# Side-chain replacements in a minibinder against Erwinia FimI

The target is the fimbrin-like protein FimI from Erwinia, possibly a single domain of it. Its site consists mainly of strands and loops, with a small helical contribution.

Target sequence: MHTYRKRFSAVFALSAVVSISNPAVAADNVTETKPPVSHLGGTLHLQGSVVNTPCVIDNSSASQSVELGQLRTADISDKNAVSSPVDFAIKLIGCASDTYSKASVTFSGNTLAGNARALAPVGSQANSSVAKGIGIQILQDGKAVQLDGEQPTMAKSINARNSDMKFQAQYIALGEATEVTPGAANANVSFTVHYQ

Starting minibinder, 90 residues: MDKDYEALERLRVEYEDENGETKILNAALLRDEEGNIFAIINLLDKKGKLLGAKRFSPKEVEEMREKVKGKKNENIYIFLGLLLKFFKEQ

The two are predicted to dock like this:
């Protein structure tokens, strides 16, 4: 019998933890140097959580960085122009599929005022080297998801081996090309995995 | 290219940290496509926030268990011991 049962829930009522360190989230210390052609670009940093424990999250997904690439501000033609989407996944391993059959994700980050589907670039208020007029979106099946922690993504089937929750990330212009300024365009988002 | 893992065992324990806060260790014992056996351990808070995730070889689990023996957290020592038992059963 190779299929293994649900594990002990053993409650050990004493404190002290061997620290399992998170990988450091890279703090992007953007220089003031301006390129000859105006560009924006950066990285989406994701930090994970789970509501319960039927699966194990792969260590590469627990705290990952998605390189969004660069986009020339001159290539943004109008409001809602988007960059090419970049694929990423949240990898679920060893799911107890006899108890739960689906998983969904709630993303929570610093959304733009009045827009729950776009993240504000980190440091956009400081105005130093940070791009303006741009947001960062996460897509599931081509559709932007809520990033304010209020609504989970569409639930997808899970199984006992690999169950990749597939997403894409992209930039979106918030106004006309004249309203977009070059600079760093990084964002942070937390995610929580829900099982059903 | 995604690696495909076979889940051999699952182990979950709760413990209280130095501040009296509940923490969770949630582990899977896995076999990769090349037959190597390893563990992934997730560290979570009571609300399910993922505080850490790390891959361990059998040797690394054994070394960690010796480091925590009688010094820091008996519950972690017991958890690692159970995990080592599962490694040996493979």
């Amino acid at each position: 019998m190779h299929t293994y049962r649900k594990r002990f829930s053993a409650v050990f009522a004493l404190s002290a933890v061997v620290s399992i360190s998170n990988p450091a989230v890279a703090a992007d210390n953007v220089t003031e140097t301006k390129p000859p052609v105006s560009h924006l670009g950066g990285t989406l940093h994701l930090q994970g959580s789970v509501v319960n424990t039927p699966c194990v999250i792969d260590n590469s997904s627990a705290s990952q960085s998605v390189e969004l690439g660069q986009l020339r501000t001159a290539d943004i033609s109008d409001k809602n122009a988007v960059s090419s989407p970049v694929d990423f996944a949240i990898k679920l391993i060893g799911c107890a599929s006899d108890t739960y059959s689906k998983a969904s994700v709630t993303f929570s980050g610093n959304t733009l005022a009045g827009n729950a589907r776009a993240l504000a670039p980190v440091g956009s208020q400081a105005n130093s080297s940070v791009a303006k007029g741009i947001g960062i979106q996460i897509l599931q099946d081509g559709k932007a998801v809520q990033l304010d922690g209020e609504q989970p993504t569409m639930a997808k089937s899970i199984n006992a081996r690999n169950s990749d929750m597939k997403f894409q990330a992209q930039y979106i212009a918030l106004g006309e090309a004249t309203e977009v300024t070059p600079g760093a365009a990084n964002a942070n988002v937390s995610f929580t995995v829900h099982y059903q | 290219m995604d690696k495909d893992y076979e889940a051999l065992e699952r182990l979950r324990v709760e413990y209280e940290d130095e501040n009296g806060e509940t923490k969770i260790l949630n582990a899977a014992l896995l076999r990769d496509e090349e037959g190597n056996i390893f563990a992934i351990i997730n560290l979570l808070d009571k609300k399910g926030k993922l505080l850490g995730a790390k891959r361990f070889s059998p040797k690394e689990v054994e070394e960690m268990r010796e480091k925590v023996k009688g010094k820091k957290n008996e519950n972690i020592y017991i958890f690692l011991g159970l995990l080592l038992k599962f490694f040996k059963e493979q």

In the starting model, the binder's strands lie across target loop residues T53 to D58. One binder loop runs along target G48 to V50, and the binder's N-terminus reaches target I93 and R161. All structures are predictions, and every binding outcome is computed from them rather than measured. Each mutant is made from, and compared with, the parent sequence, meaning the best design up to that point.

(1) A28→W puts a large aromatic ring in the binder's second strand, where alanine rests against target V56. Predicted binding is weaker, and the replacement is dropped. The mutant has no reliably modelled position on the target, which suggests that the space beside V56 fits a methyl group but not an indole.

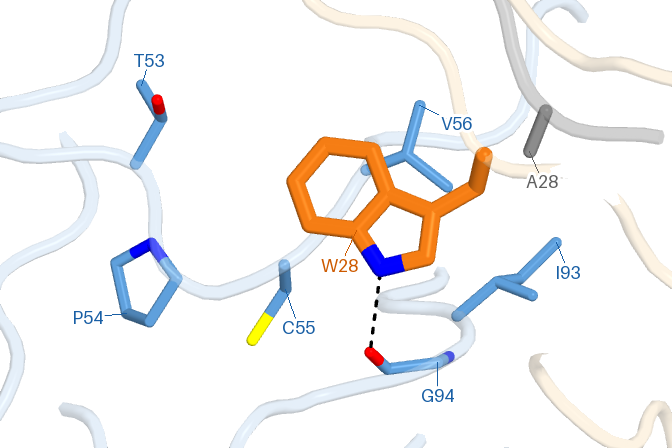
A28→W, with the old side chain in gray, the new one in orange and target residues, including C55, V56 and I93, in blue. The close-ups each come from a single predicted structure, whose polar contacts are dashed; the description keeps to bonds found in a majority of the models.

(2) E16→A removes a first-strand carboxylate that only grazes target F12, L14 and S15. Predicted binding is about the same, so the parent sequence stays. A16 makes no lasting contact, the binder shifts, and its L50 stops packing against target G48. The glutamate appears to contribute little.

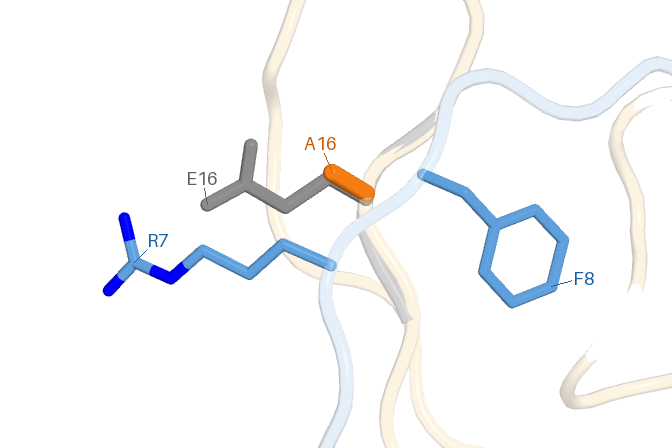
E16→A, shown with target R7 and F8.

(3) I41→F + L43→I alters two third-strand residues near target I20, which I41 brushes and L43 packs against. The pair weakens predicted binding and is not kept. No dependable complex emerges. Either the larger ring or the branch closer to the backbone could disturb packing, but their effects cannot be separated.

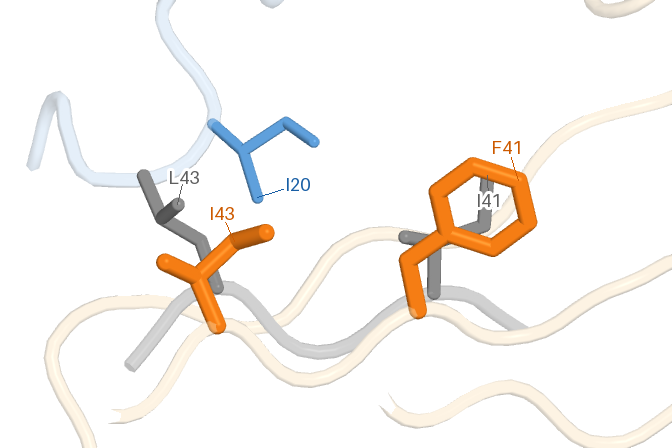
I41→F + L43→I, shown with target I20.

(4) L44→R introduces a charge in the third strand, where leucine lies against target V50. This mutant is predicted to bind more weakly and is set aside. Its placement becomes uncertain, plausibly because a valine surface cannot compensate a guanidinium group for the water it loses on burial.

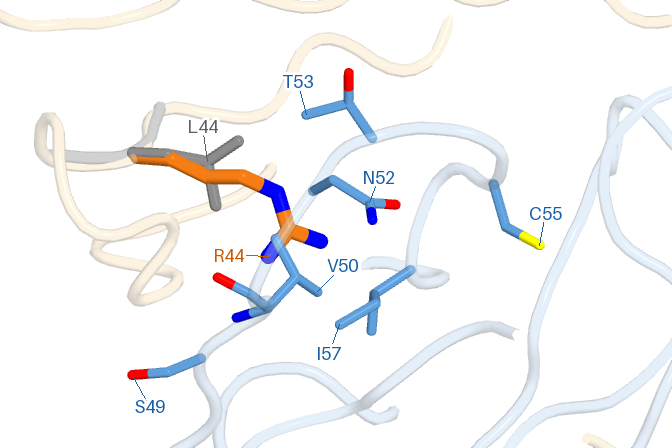
L44→R, with target V50, T53 and I57 among the surrounding residues.

(5) Y5→W enlarges the aromatic residue of the N-terminal loop that sits against target I93. Predicted binding is much stronger, and the mutant becomes the parent sequence. W5 keeps the I93 contact in a shifted pose. Binder D2 gains a salt bridge to target K166, binder D4 a backbone hydrogen bond to target R161, and binder L50 contact with target S49. The broader ring may cover the isoleucine better and settle the neighbouring loop.

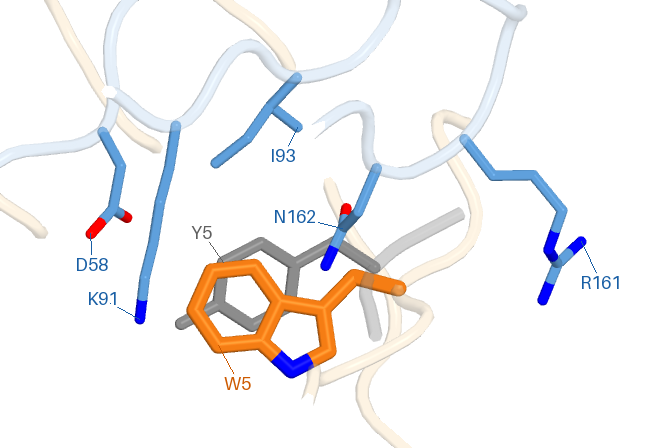
Y5→W, shown with target K91, I93, R161 and N162.

(6) K3→R + A28→L changes a loop lysine, whose backbone now hydrogen-bonds to target N162, and the alanine facing target V56. The result is much weaker predicted binding, and neither replacement is retained. The binder cannot be placed with confidence. Crowding at position 28 would agree with mutant 1, although the arginine may also contribute.

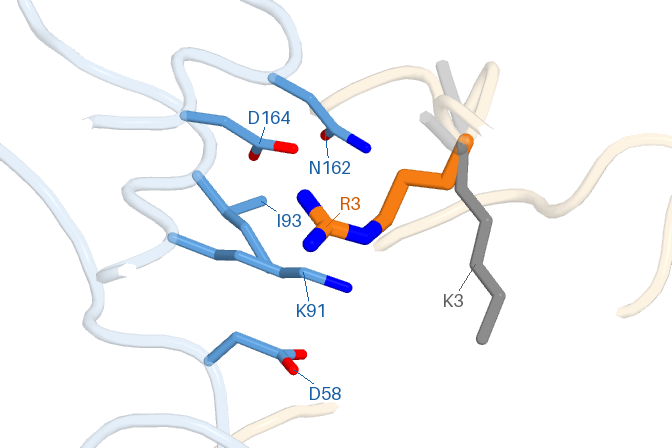
K3→R, shown with target K91, N162 and D164.

(7) A53→V + K85→L changes a fourth-strand alanine touching target N59 and a second-helix lysine with no regular target partner. Predicted binding weakens sharply, leaving the parent sequence in place. No well-defined pose remains. Valine may crowd N59, or leucine may unsettle the binder's helix, and the pair does not distinguish these explanations.

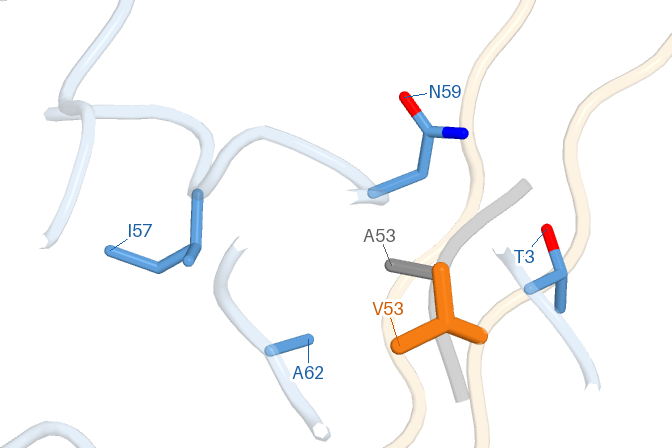
A53→V, shown with target I57, N59 and A62.

(8) A27→G + L44→M replaces a second-strand alanine at the edge of target V56 and the leucine on target V50. Binding is predicted to be weaker, and the pair is discarded. The binder moves, with G27 still skimming V56 and M44 lying against target T53 instead of V50. Together with mutant 4, this suggests that leucine suits V50, though glycine could also loosen the strand.

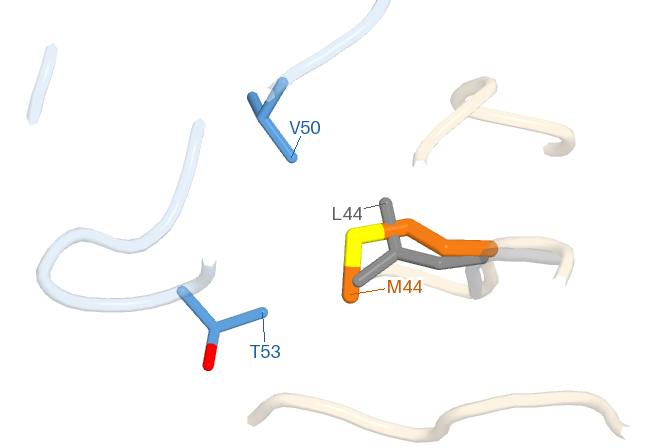
L44→M, shown with target V50 and T53.

(9) L50→Q makes a loop residue polar. The leucine contacts target G48, S49, I57 and A62, and its backbone hydrogen-bonds to target Q47 and G48. Predicted binding is far weaker, so leucine stays. In an altered pose, Q50 still touches I57 and A62 but pairs its backbone with target F191, and the bonds that binder D2 and D4 gained in mutant 5 disappear. A hydrophobic side chain probably holds this loop in register with the target strand.

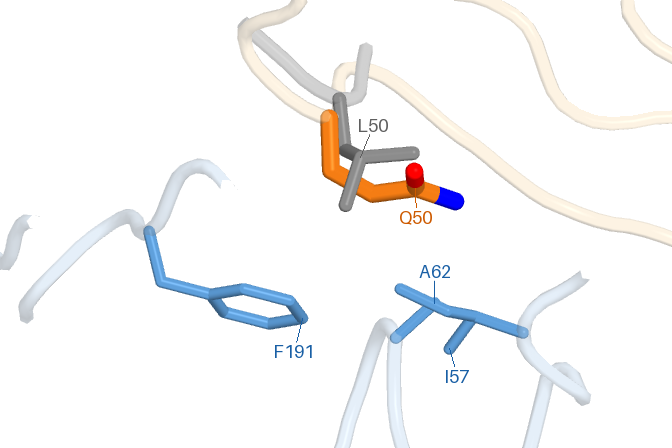
L50→Q, shown with target I57, A62 and F191.

(10) E6→Q + G52→A neutralizes a first-strand glutamate in marginal contact with target R161 and adds a methyl group to a fourth-strand glycine with no stable target contact. Predicted binding is stronger, and both replacements enter the parent sequence. The pose shifts, but neither residue gains a partner, so the contacts do not explain the result. Alanine might stiffen the strand, yet neither replacement can be credited alone.

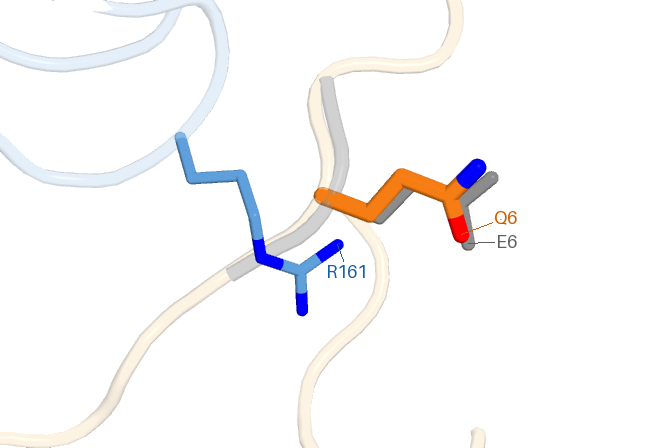
E6→Q, shown with target R161.

(11) V13→M lengthens a first-strand side chain that does not consistently touch the target. The mutant shows stronger predicted binding and takes over as the parent sequence. M13 also lacks a steady partner. Binder R10, however, gains a hydrogen bond to the backbone of target C95, while losing those to target T53 and P54 and its packing against target C55. The benefit is presumably indirect and may involve this rearrangement.

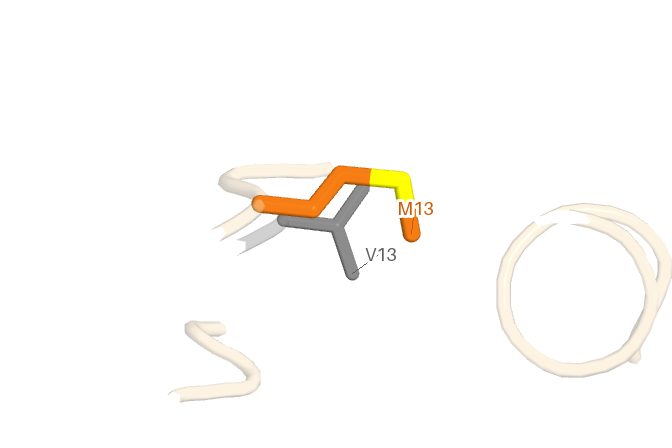
V13→M, with no target residue near enough to be drawn.

(12) K49→P + R55→K changes a loop lysine resting on target Q47 and a fourth-strand arginine that forms a salt bridge with target D58 and a hydrogen bond with target N59. Much weaker predicted binding rules the pair out. P49 only brushes target S49, and K55 only brushes N59. Binder L50 loses its backbone bonds to target Q47 and G48, and binder R10 trades target C95 for P54. Proline may distort the loop, while lysine may lack the reach and geometry to bridge D58 and N59.

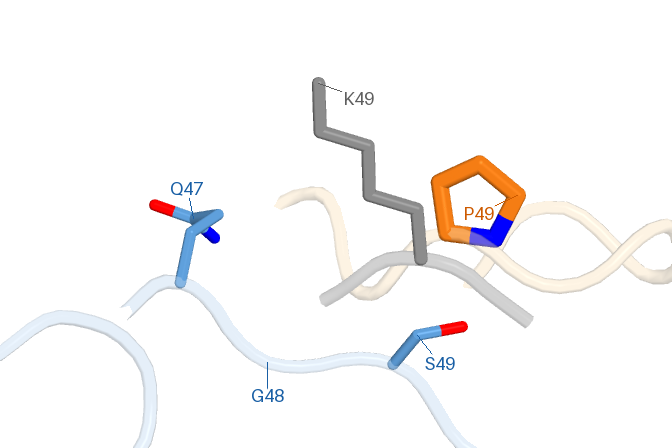
K49→P, shown with target Q47, G48 and S49.

(13) K72→H exchanges a loop lysine that has no persistent target contact. Predicted binding is essentially unchanged, and the parent sequence is retained. Histidine finds no partner either, as expected for a position outside the interface.

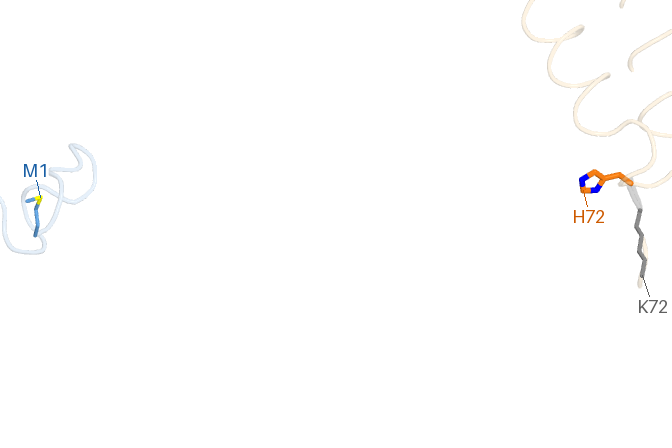
K72→H, shown with target M1.

(14) G48→K adds a long side chain to the binder's loop glycine, which pairs backbone to backbone with target V50. Predicted binding becomes much weaker, and glycine is kept. K48 preserves that bond and adds packing against target V50 and V51, but the pose moves. The binder loses the contact of K49 with target Q47, the packing of N42 against target I57 and the bond from R10 to target C95. Glycine may permit a loop shape that lysine disfavors, so that local gains cost contacts elsewhere.

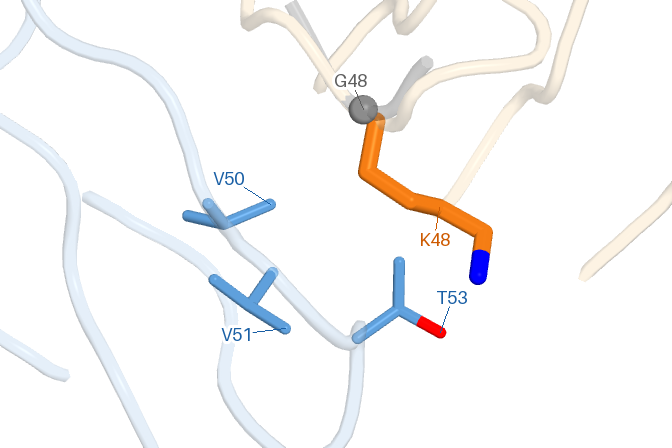
Binder G48→K, shown with target V50, V51 and T53.

(15) K72→R keeps the positive charge at the loop position that lacks a target partner. There is no appreciable change in predicted binding, and the replacement is not adopted. Although the pose shifts, R72 forms no lasting contact. As with histidine, the side chain here seems to matter little.

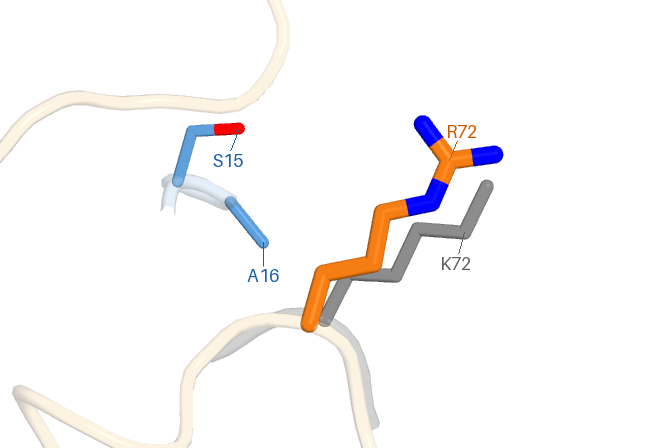
K72→R, shown with target S15 and A16.

(16) D4→Q + R10→Q removes two charges. Loop residue D4 engages target R161 through a salt bridge, packing and a backbone hydrogen bond, and first-strand R10 bonds to the backbones of target G94 and C95. The mutant is predicted to bind far more weakly and is rejected. In a shifted pose, Q4 merely skims target R161 and N162, while Q10 bonds to the backbone of target P54. Glutamine offers neither aspartate's charge nor arginine's reach, so either loss could be responsible.

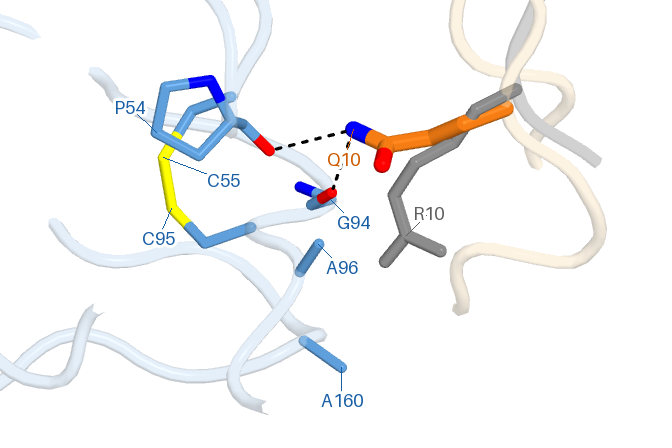
R10→Q, shown with target P54, G94 and C95.

(17) N42→I replaces a third-strand asparagine that lies against target V56 and I57 and hydrogen-bonds to the I57 backbone. Predicted binding is much weaker, so asparagine remains. Modelling yields no trustworthy arrangement of the two chains. Despite its hydrophobic neighbours, this position probably needs a polar group to satisfy the target backbone, which isoleucine's side chain cannot supply.

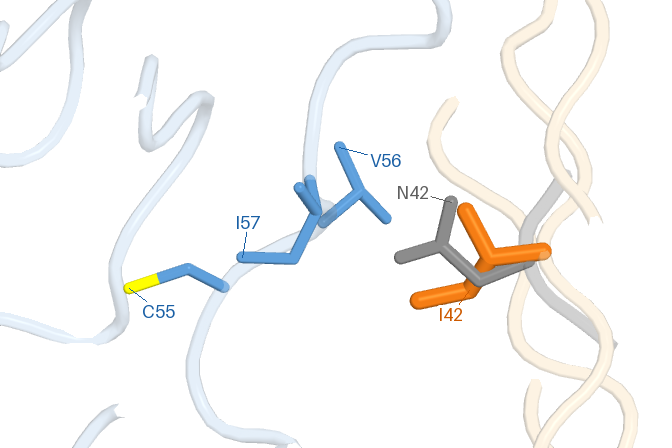
N42→I, shown with target C55, V56 and I57.

(18) A28→Y + L50→A enlarges the alanine on target V56 and shortens the leucine that contacts target G48, I57 and A62. Together they weaken predicted binding greatly, and the parent sequence stands. No reliable pose is found. Crowding at position 28 and loss of hydrophobic packing at position 50 would agree with mutants 1 and 9, but their shares are unknown.

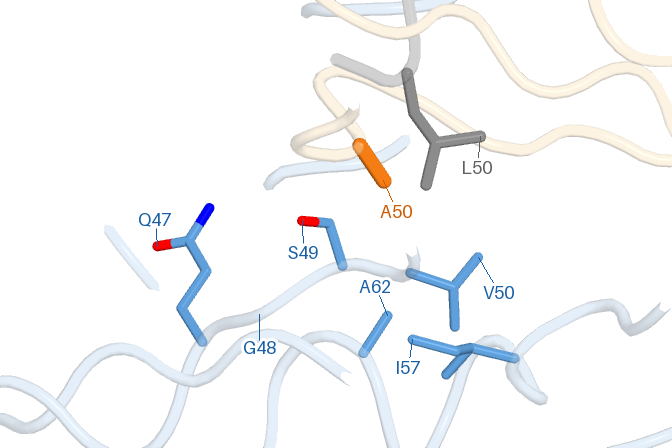
L50→A, shown with target Q47, G48, I57 and A62.

The best design is mutant 11, which carries Y5→W + E6→Q + V13→M + G52→A. Its predicted binding is much stronger than that of the starting design, and its interface is modelled with confidence.

Final sequence: MDKDWQALERLRMEYEDENGETKILNAALLRDEEGNIFAIINLLDKKGKLLAAKRFSPKEVEEMREKVKGKKNENIYIFLGLLLKFFKEQ

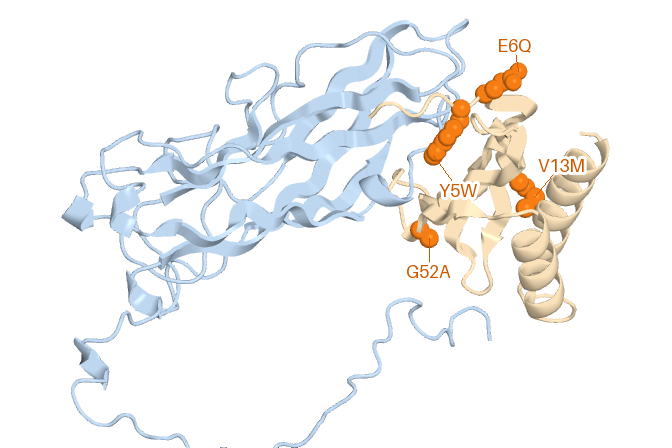
The whole final complex, with the target in pale blue, the binder in pale orange and the side chains that differ from the start as orange spheres.

The predictions favor a binder that combines closely fitted hydrophobic side chains with hydrogen bonds to the target's backbone. Tryptophan is preferred to tyrosine at binder position 5, against target I93 and N162, and gives the largest predicted gain. Leucine suits position 50, against target I57 and A62, and position 44, against target V50. Small residues are favored where the chains approach closely: alanine at 28 over target V56, glycine at 48 beside target V50 and, less certainly, alanine at 53 beside target N59.

Among polar contacts, the clearest case is binder N42, whose amide bonds to the backbone of target I57. The models also support keeping D4 for target R161, R10 for the backbones of target G94 and C95, and R55 for target D58 and N59, although each is replaced only as part of a pair. M13 and the combination of Q6 with A52 improve predicted binding with little or no direct contact, while position 72 tolerates both alternatives tried. The predictions argue against bulk at 28, lysine at 48, arginine at 44, a polar side chain at 50 and a purely hydrophobic one at 42, and against changes that pull the binder's loop at 48 to 50 away from its backbone pairing with the target strand.